The starting design was a 67-residue minibinder modelled against GTP cyclohydrolase from Streptococcus, whose sequence here may represent a single domain.

Target: MAFQKTKGRYASFGIATSLPPELIDTFWEIIDHYLKGVFPLNSILTFKIIKNNNYLSYEYFDRKAGTRIVFDYKARFDPFYPETVYIVDNSGIETILLPHELN

Starting design: RRRVRIRVEFDDDGAPSEAERRAELHLRRFMRRLRASRRRRRLRLLSVRMRFEAGKAIVWLEVLEDQ

In silico complex, binder last:
Amino acid sequence: MAFQKTKGRYASFGIATSLPPELIDTFWEIIDHYLKGVFPLNSILTFKIIKNNNYLSYEYFDRKAGTRIVFDYKARFDPFYPETVYIVDNSGIETILLPHELN
Amino acid sequence: RRRVRIRVEFDDDGAPSEAERRAELHLRRFMRRLRASRRRRRLRLLSVRMRFEAGKAIVWLEVLEDQ
């Protein structure tokens, strides 16, 4: 079960240059507040940033469990934000990545 | 403090005649796990609502997050 013992949290260069810091931090808050300890987490988490009128929502999808969770925030949507984001746990090193940065 | 609206969808492929009971079990399990989280003290649950659709149980939450 992944995301149990965090040693470090990072954003790729692509993420850090594509999203403002507060939106990056929100991914970690979602994991800590709503996912960790609530759902069994795989080592690769799939998120989307979705347009919700002028605001954005985060969508978490776990294909194996058939679970979808949408978080509506009052942050402005920008069509240049990445649509799909992966968050990977590699032995406690947790990294937010763009799709092309996933090996 | 930040207010967030959350929609959780659970797959539910059981018989339609028991869909409400199964959805209440999904909600009960979800709420128990959420309340058991070490971080629940940073969250204030404002409302919970539940609805059934074909093949899915859907839970809506409103939460205040402490910053």

The binder's first strand lay alongside a target strand, with R5, R7 and E9 making backbone hydrogen bonds to target D72, V70 and R68. Between them, binder V4, I6 and V8 rested against target Y73, F71, Y34 and I69. The binder's helix covered the target loop at V38 and F39, while binder L43, V63 and E65 gathered around target Y34.

All structures were predicted, and each outcome came from comparing the computed scores of modelled interfaces, with nothing measured. Every mutant was built on the template, the best design up to that point, and its mutations were kept only if it outscored that template. Mutations always refer to the binder.

The first mutant combined E9K, R42Q, L43S and E65V. E9 had paired with target R68, L43 had touched target H33 and Y34, and E65 had hydrogen-bonded to target Y34 and Y73, while R42 had no lasting contact. Computed binding fell sharply, and the mutant could not be placed reliably. Valine cannot accept the tyrosines' hydrogen bonds, though any of the mutations could have contributed.

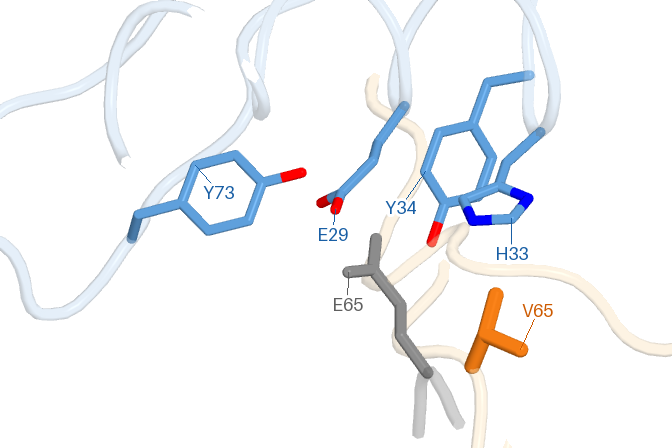
E65V overlaid on the template's pose near target E29, H33, Y34 and Y73, with the old side chain gray, the new one orange and target residues blue. Dashes in these pictures mark polar contacts in a single prediction; the discussion ignores those that don't recur across predictions.

R22M altered a helix residue that had no regular contact with the target. It was predicted to weaken binding greatly and left the pose uncertain. The starting contacts did not explain this.

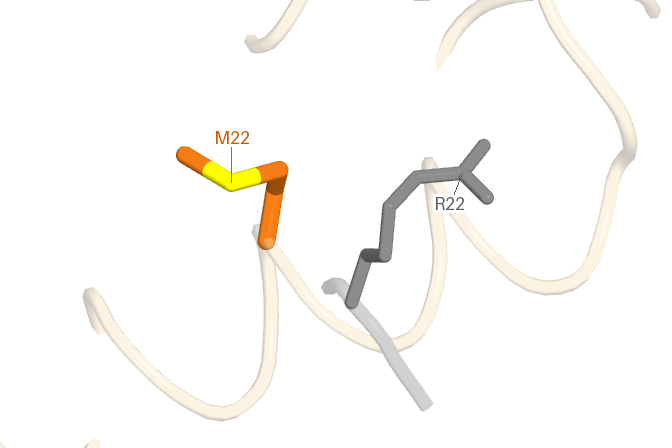
R22M overlaid on the template's pose, with no target residue close enough to draw.

Next came R2Q, V4M and L34Q. R2 had formed a salt bridge with target E29 and a hydrogen bond with T26, V4 had rested on target F71 and Y73, and L34 had only grazed the target. The mutant was far inferior by the score, with no dependable pose. Losing the salt bridge may have mattered, as may putting a polar residue in place of a helix leucine.

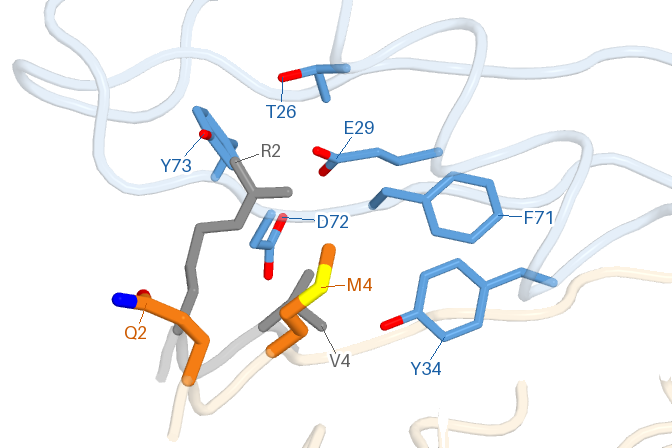
V4M and R2Q with target T26, E29, F71 and Y73.

V4L, F10I, F30Y and L43Q all changed hydrophobic contacts: V4 with target F71 and Y73, F10 with F39, F30 with V38 and F39, and L43 with H33 and Y34. Computed binding went down, and the placement was unreliable. The new shapes and polar groups may have suited this nonpolar surface less well.

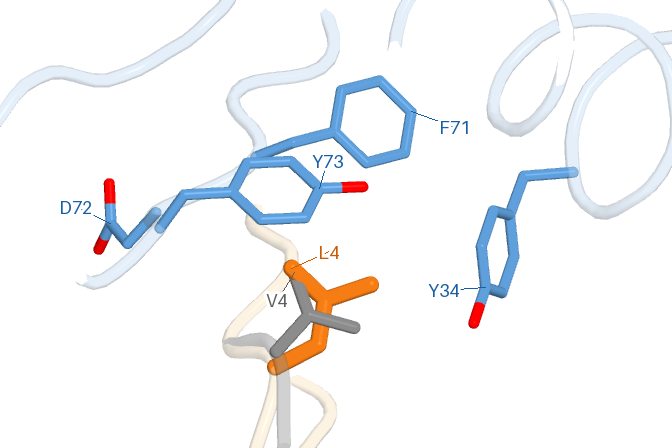
V4L beside target Y34, F71 and Y73.

F30Y was then tried alone, adding a hydroxyl to the ring that lay against target V38 and F39. Predicted binding weakened markedly, and no clear pose emerged. The site may have lacked either room or a polar partner for the hydroxyl.

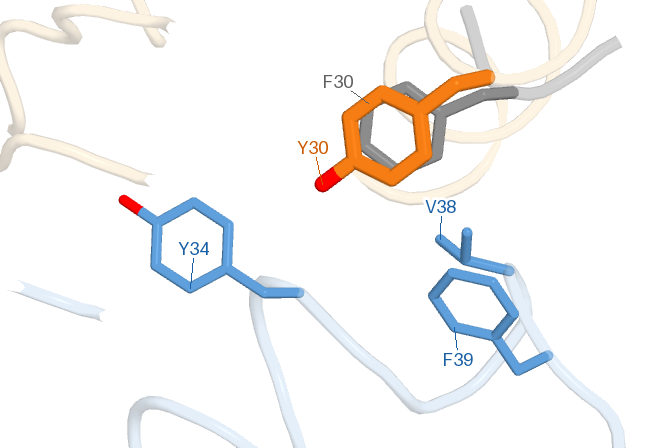
F30Y beside target Y34, V38 and F39.

R2N, E9M and S37A replaced the arginine bridging to target E29, the glutamate lying against target R68 and a serine that brushed target K36. A steep drop in computed binding followed, without a trustworthy pose. Removing the charges that complemented E29 and R68 was a plausible cause.

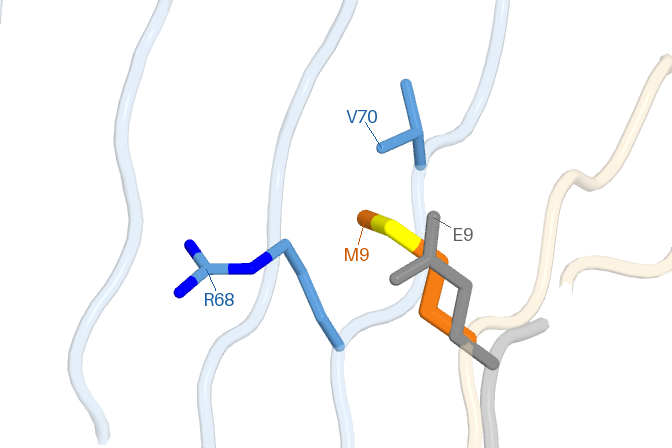
E9M near target R68 and V70.

Another mutant joined R2N and E9K to F30N and Q67G. Besides those two charged partners of target E29 and R68, it changed the ring on target V38 and F39 and a terminal glutamine that skimmed E29. It was much inferior by the score and could not be positioned with confidence. Lysine may have repelled target R68, and asparagine offered little nonpolar surface, but the effects could not be separated.

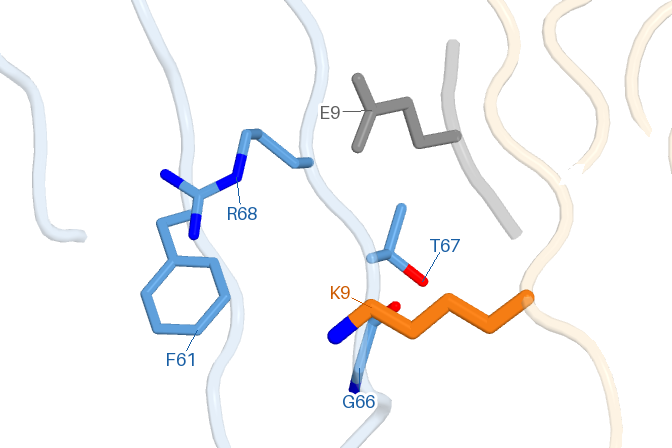
E9K overlaid on the template's pose near target G66, T67 and R68.

I6F, F30M, R39Q and L43W followed. I6 had sat against target Y34 and F71, F30 against V38 and F39, and L43 against H33 and Y34, while R39 had no stable contact. Computed binding dropped a long way, leaving the pose unresolved. The larger rings at 6 and 43 may have crowded target Y34.

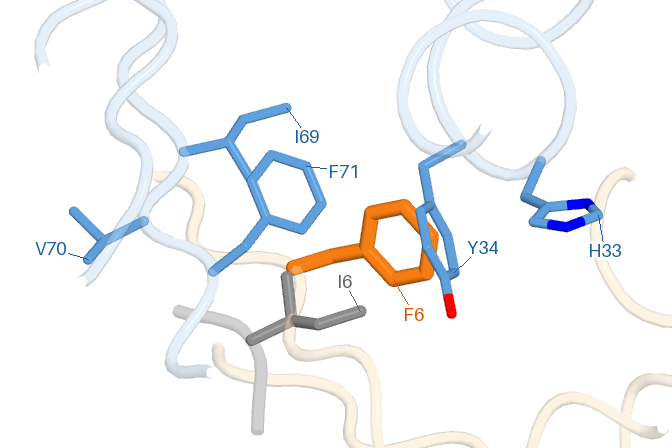
I6F overlaid on the template's pose near target Y34, I69 and F71.

M31G, R33K and S37A clustered in and just after the helix. M31 had made no consistent contact, R33 had leaned on target V38, and S37 had lightly touched target K36. Computed binding went up, and this mutant became the template. K33 hydrogen-bonded to the backbone of target D32 and K36 and lay against H33, while G31 and A37 made no steady contact. Binder R22 gained hydrogen bonds to target T67 and the A65 backbone, and binder H26 gained one to the V38 backbone. Binder R7 lost its packing on target V70, and F30 left target F39. The helix seemed to have reseated, perhaps anchored by lysine's amine among backbone carbonyls, although no mutation was isolated.

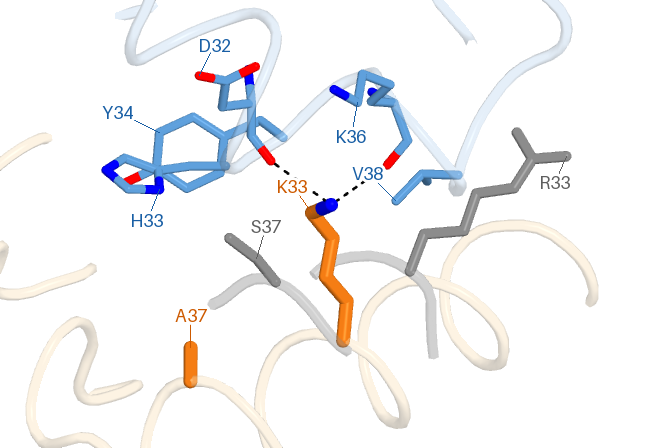
R33K and S37A near target D32, H33, K36 and V38, with the old binder overlaid on the new pose.

On that template came I6M, R22Q, H26I and E65F. I6 had touched target Y34 and F71, while the others had supplied hydrogen bonds: R22 to target A65 and T67, H26 to V38, and E65 to Y34 and Y73. The set was predicted to weaken binding severely and gave no reliable pose. Disturbing several polar anchors together probably contributed.

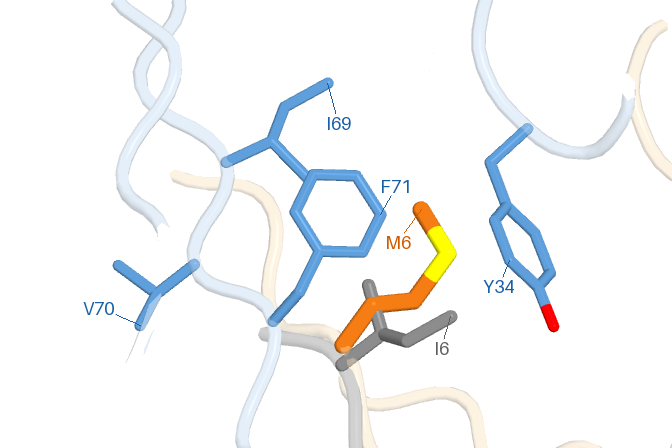
I6M beside target Y34, I69 and F71.

R7Q, H26V, F30S and E65H changed the strand partner of target V70, the helix rings covering target Y34, V38 and F39, and the glutamate at the target tyrosines. By the score this was far inferior, and its placement was doubtful. Smaller side chains at 26 and 30 may have left the target loop poorly covered.

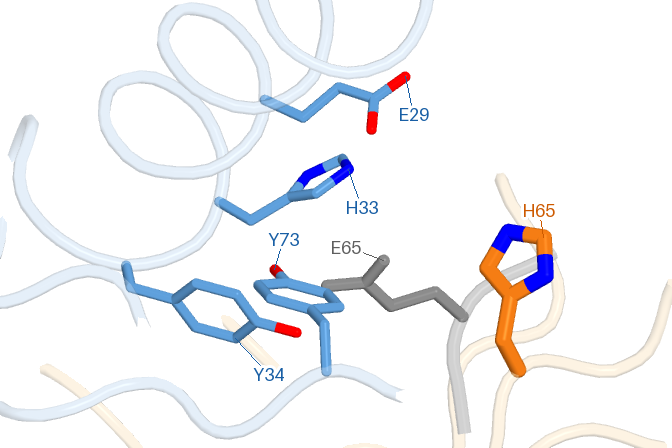
E65H overlaid on the template's pose near target E29, Y34 and Y73.

The next mutant carried R5M, H26S and K33E. R5 had paired with the backbone of target D72, H26 had contacted target V38 and F39, and K33 had bonded to the target backbone at D32 and K36. Computed binding went down heavily. M5 kept the strand pairing, but S26 lost touch with the target, and E33 lay against target G37 and V38 without lysine's hydrogen bonds, which a carboxylate cannot donate. Binder R22 also lost its bond to target T67. These helix losses apparently outweighed new strand contacts, including a salt bridge from binder E9 to target R68.

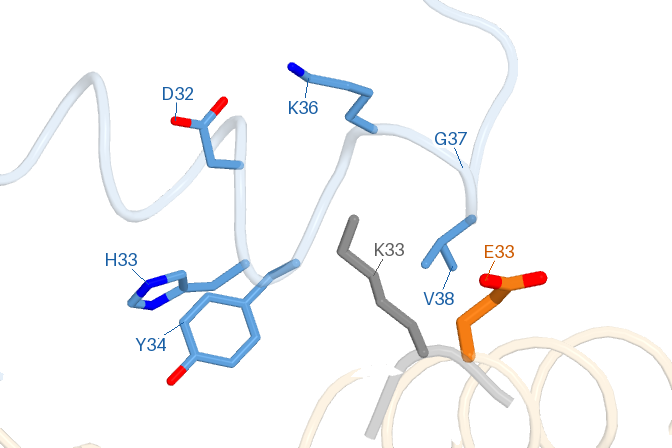
K33E near target D32, K36, G37 and V38.

D11E, F30S, L43I and E65K came together. D11 had made a backbone hydrogen bond to target G66, and the other three had all touched target Y34. Predicted binding was much weaker, with no settled pose. Lysine might have been expected to suit nearby target E29, but any such benefit did not offset the other changes.

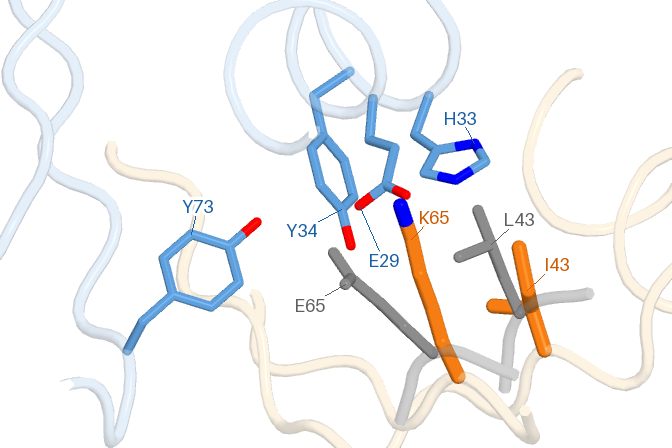
E65K and L43I overlaid on the template's pose near target E29, H33, Y34 and Y73.

D11T alone changed the residue that paired with target G66 at the end of the strand. Computed binding rose greatly, and the mutation joined the template. T11 kept the backbone bond, and binder E9 packed against target R68. Binder F10 lost contact with target T67, and binder H26 and R29 lost hydrogen bonds to the V38 backbone. The contacts did not account for so large a gain, but threonine favors strands much more than aspartate does and may have steadied the pairing.

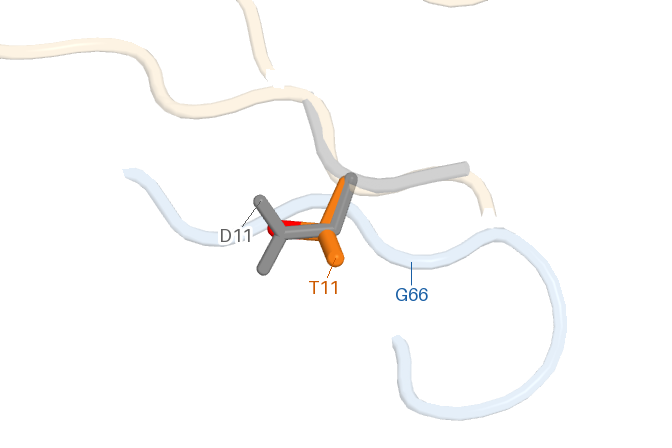
D11T beside target G66.

E65I, also alone, replaced the glutamate that hydrogen-bonded to target Y34 and Y73 while sitting close to the like charge of target E29. It proved far inferior by the score, and the pose became uncertain. The hydrogen bonds were probably worth more than relief from that repulsion, consistent with the earlier mutants at this position.

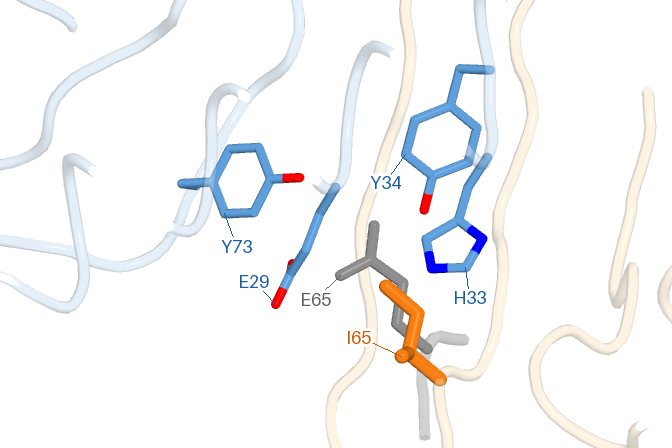
E65I among target E29, H33, Y34 and Y73.

R5K, F10E and Q67L altered the strand partner of target D72, the ring against target F39 and the terminal residue grazing target E29. Computed binding fell steeply, with no convincing placement. R5K preserved the charge, so the carboxylate introduced beside target F39 seemed the likelier cause.

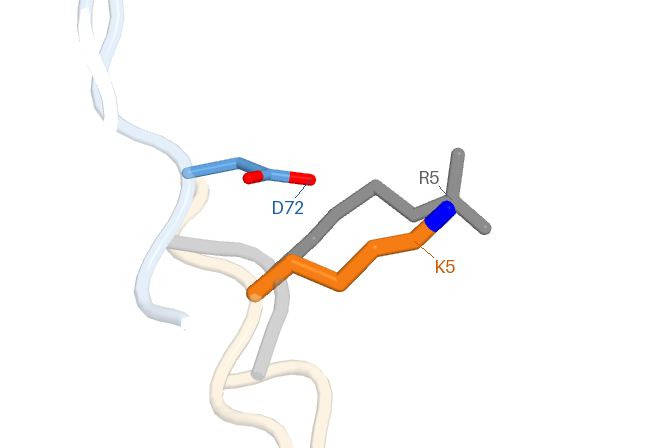
R5K overlaid on the template's pose beside target D72.

R7K, K33Q, L43V and V63L were each fairly conservative. R7 had paired with target V70, K33 had bonded to the backbone of target D32 and K36, L43 had touched target H33, and V63 had touched target Y34. Together they were predicted to weaken binding greatly. The binder adopted a different pose in which none of the new residues held a steady contact, suggesting that the original fit depended on exact side-chain shapes.

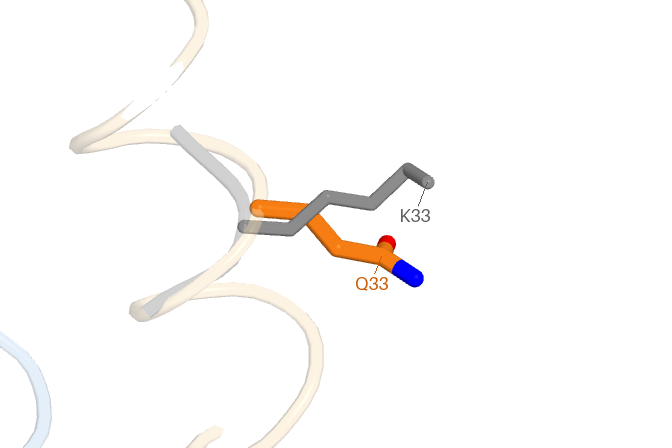
K33Q with the old binder overlaid on the new pose and no target residue close enough to draw.

R2M, R7N and L43V changed the arginine engaging target T26, E29 and Y73, the strand partner of target V70 and the leucine on target H33. The mutant was much inferior by the score and lacked a credible pose. Methionine could not keep the salt bridge, and asparagine may have destabilized the strand.

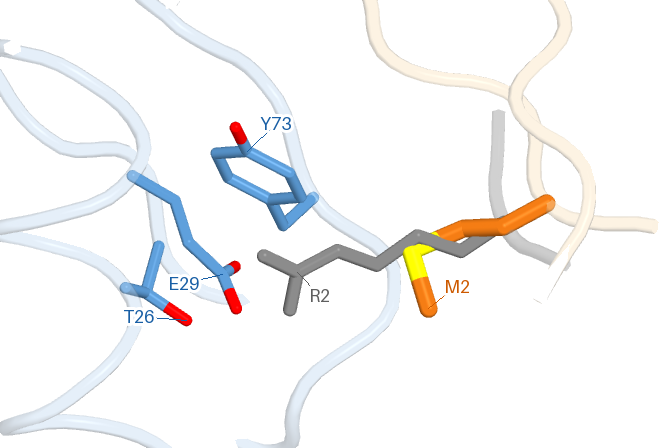
R2M overlaid on the template's pose near target T26, E29 and Y73.

In the mutant with A15D, E20R, H26F and A54P, only H26 had been in steady contact, lying against target V38 and F39. Computed binding went up, and all four mutations were kept. F26 covered the same residues, while the other three still made no regular contact. Binder F10 regained target T67, and R22 lost its hydrogen bond there. Phenylalanine probably suited the nonpolar patch better than histidine, though the other mutations could have helped through the fold.

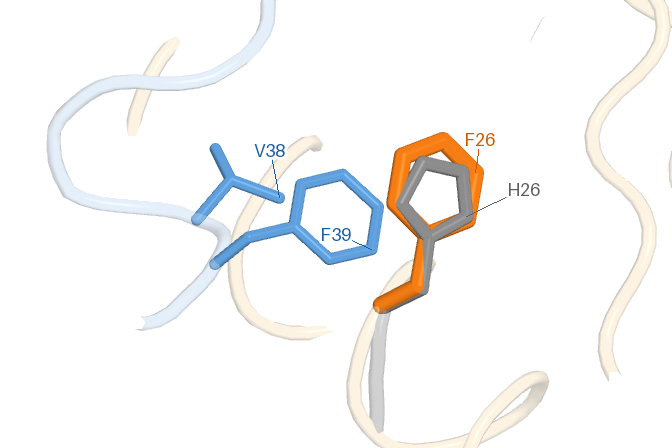
H26F beside target V38 and F39.

That mutant was the best overall, with a confidently predicted interface and computed binding far above that of the start. It carried D11T, A15D, E20R, H26F, M31G, R33K, S37A and A54P.

Final design: RRRVRIRVEFTDDGDPSEARRRAELFLRRFGRKLRAARRRRRLRLLSVRMRFEPGKAIVWLEVLEDQ

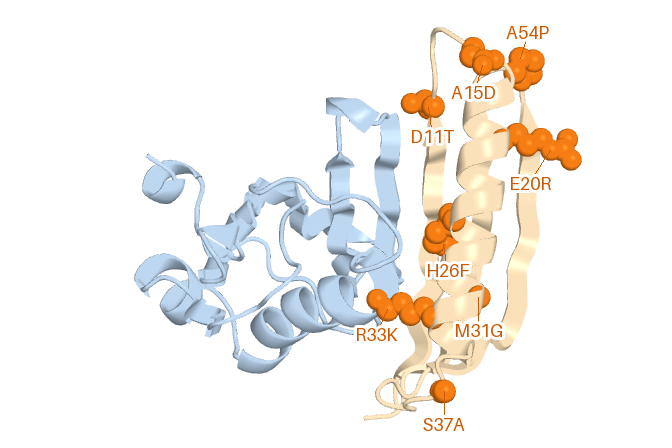
The final complex, with the target pale blue, the binder pale orange and side chains that differ from the start as orange spheres.

For this target, the predictions favored a binder strand whose positions 5, 7, 9 and 11 paired with the backbone of target D72, V70, R68 and G66. Threonine at 11 was the only improvement traced to a single mutation. The intervening binder residues were hydrophobic: compact V4, I6 and V8 against target Y73, F71, Y34 and I69, and aromatic F10 against F39.

On the helix, the favored design had phenylalanines at 26 and 30 over target V38, F39 and Y34, with K33 and R22 donating hydrogen bonds to the target backbone. Binder R2 complemented target E29, E65 engaged target Y34 and Y73, and L43 and V63 filled in around target H33 and Y34.

The clearest things to avoid, each tested alone, were tyrosine at 30, isoleucine at 65 and methionine at 22. The predictions also disfavored removing the charges at 2, 9 or 33, shrinking residue 26 and replacing L43, but that evidence came only from combined mutations.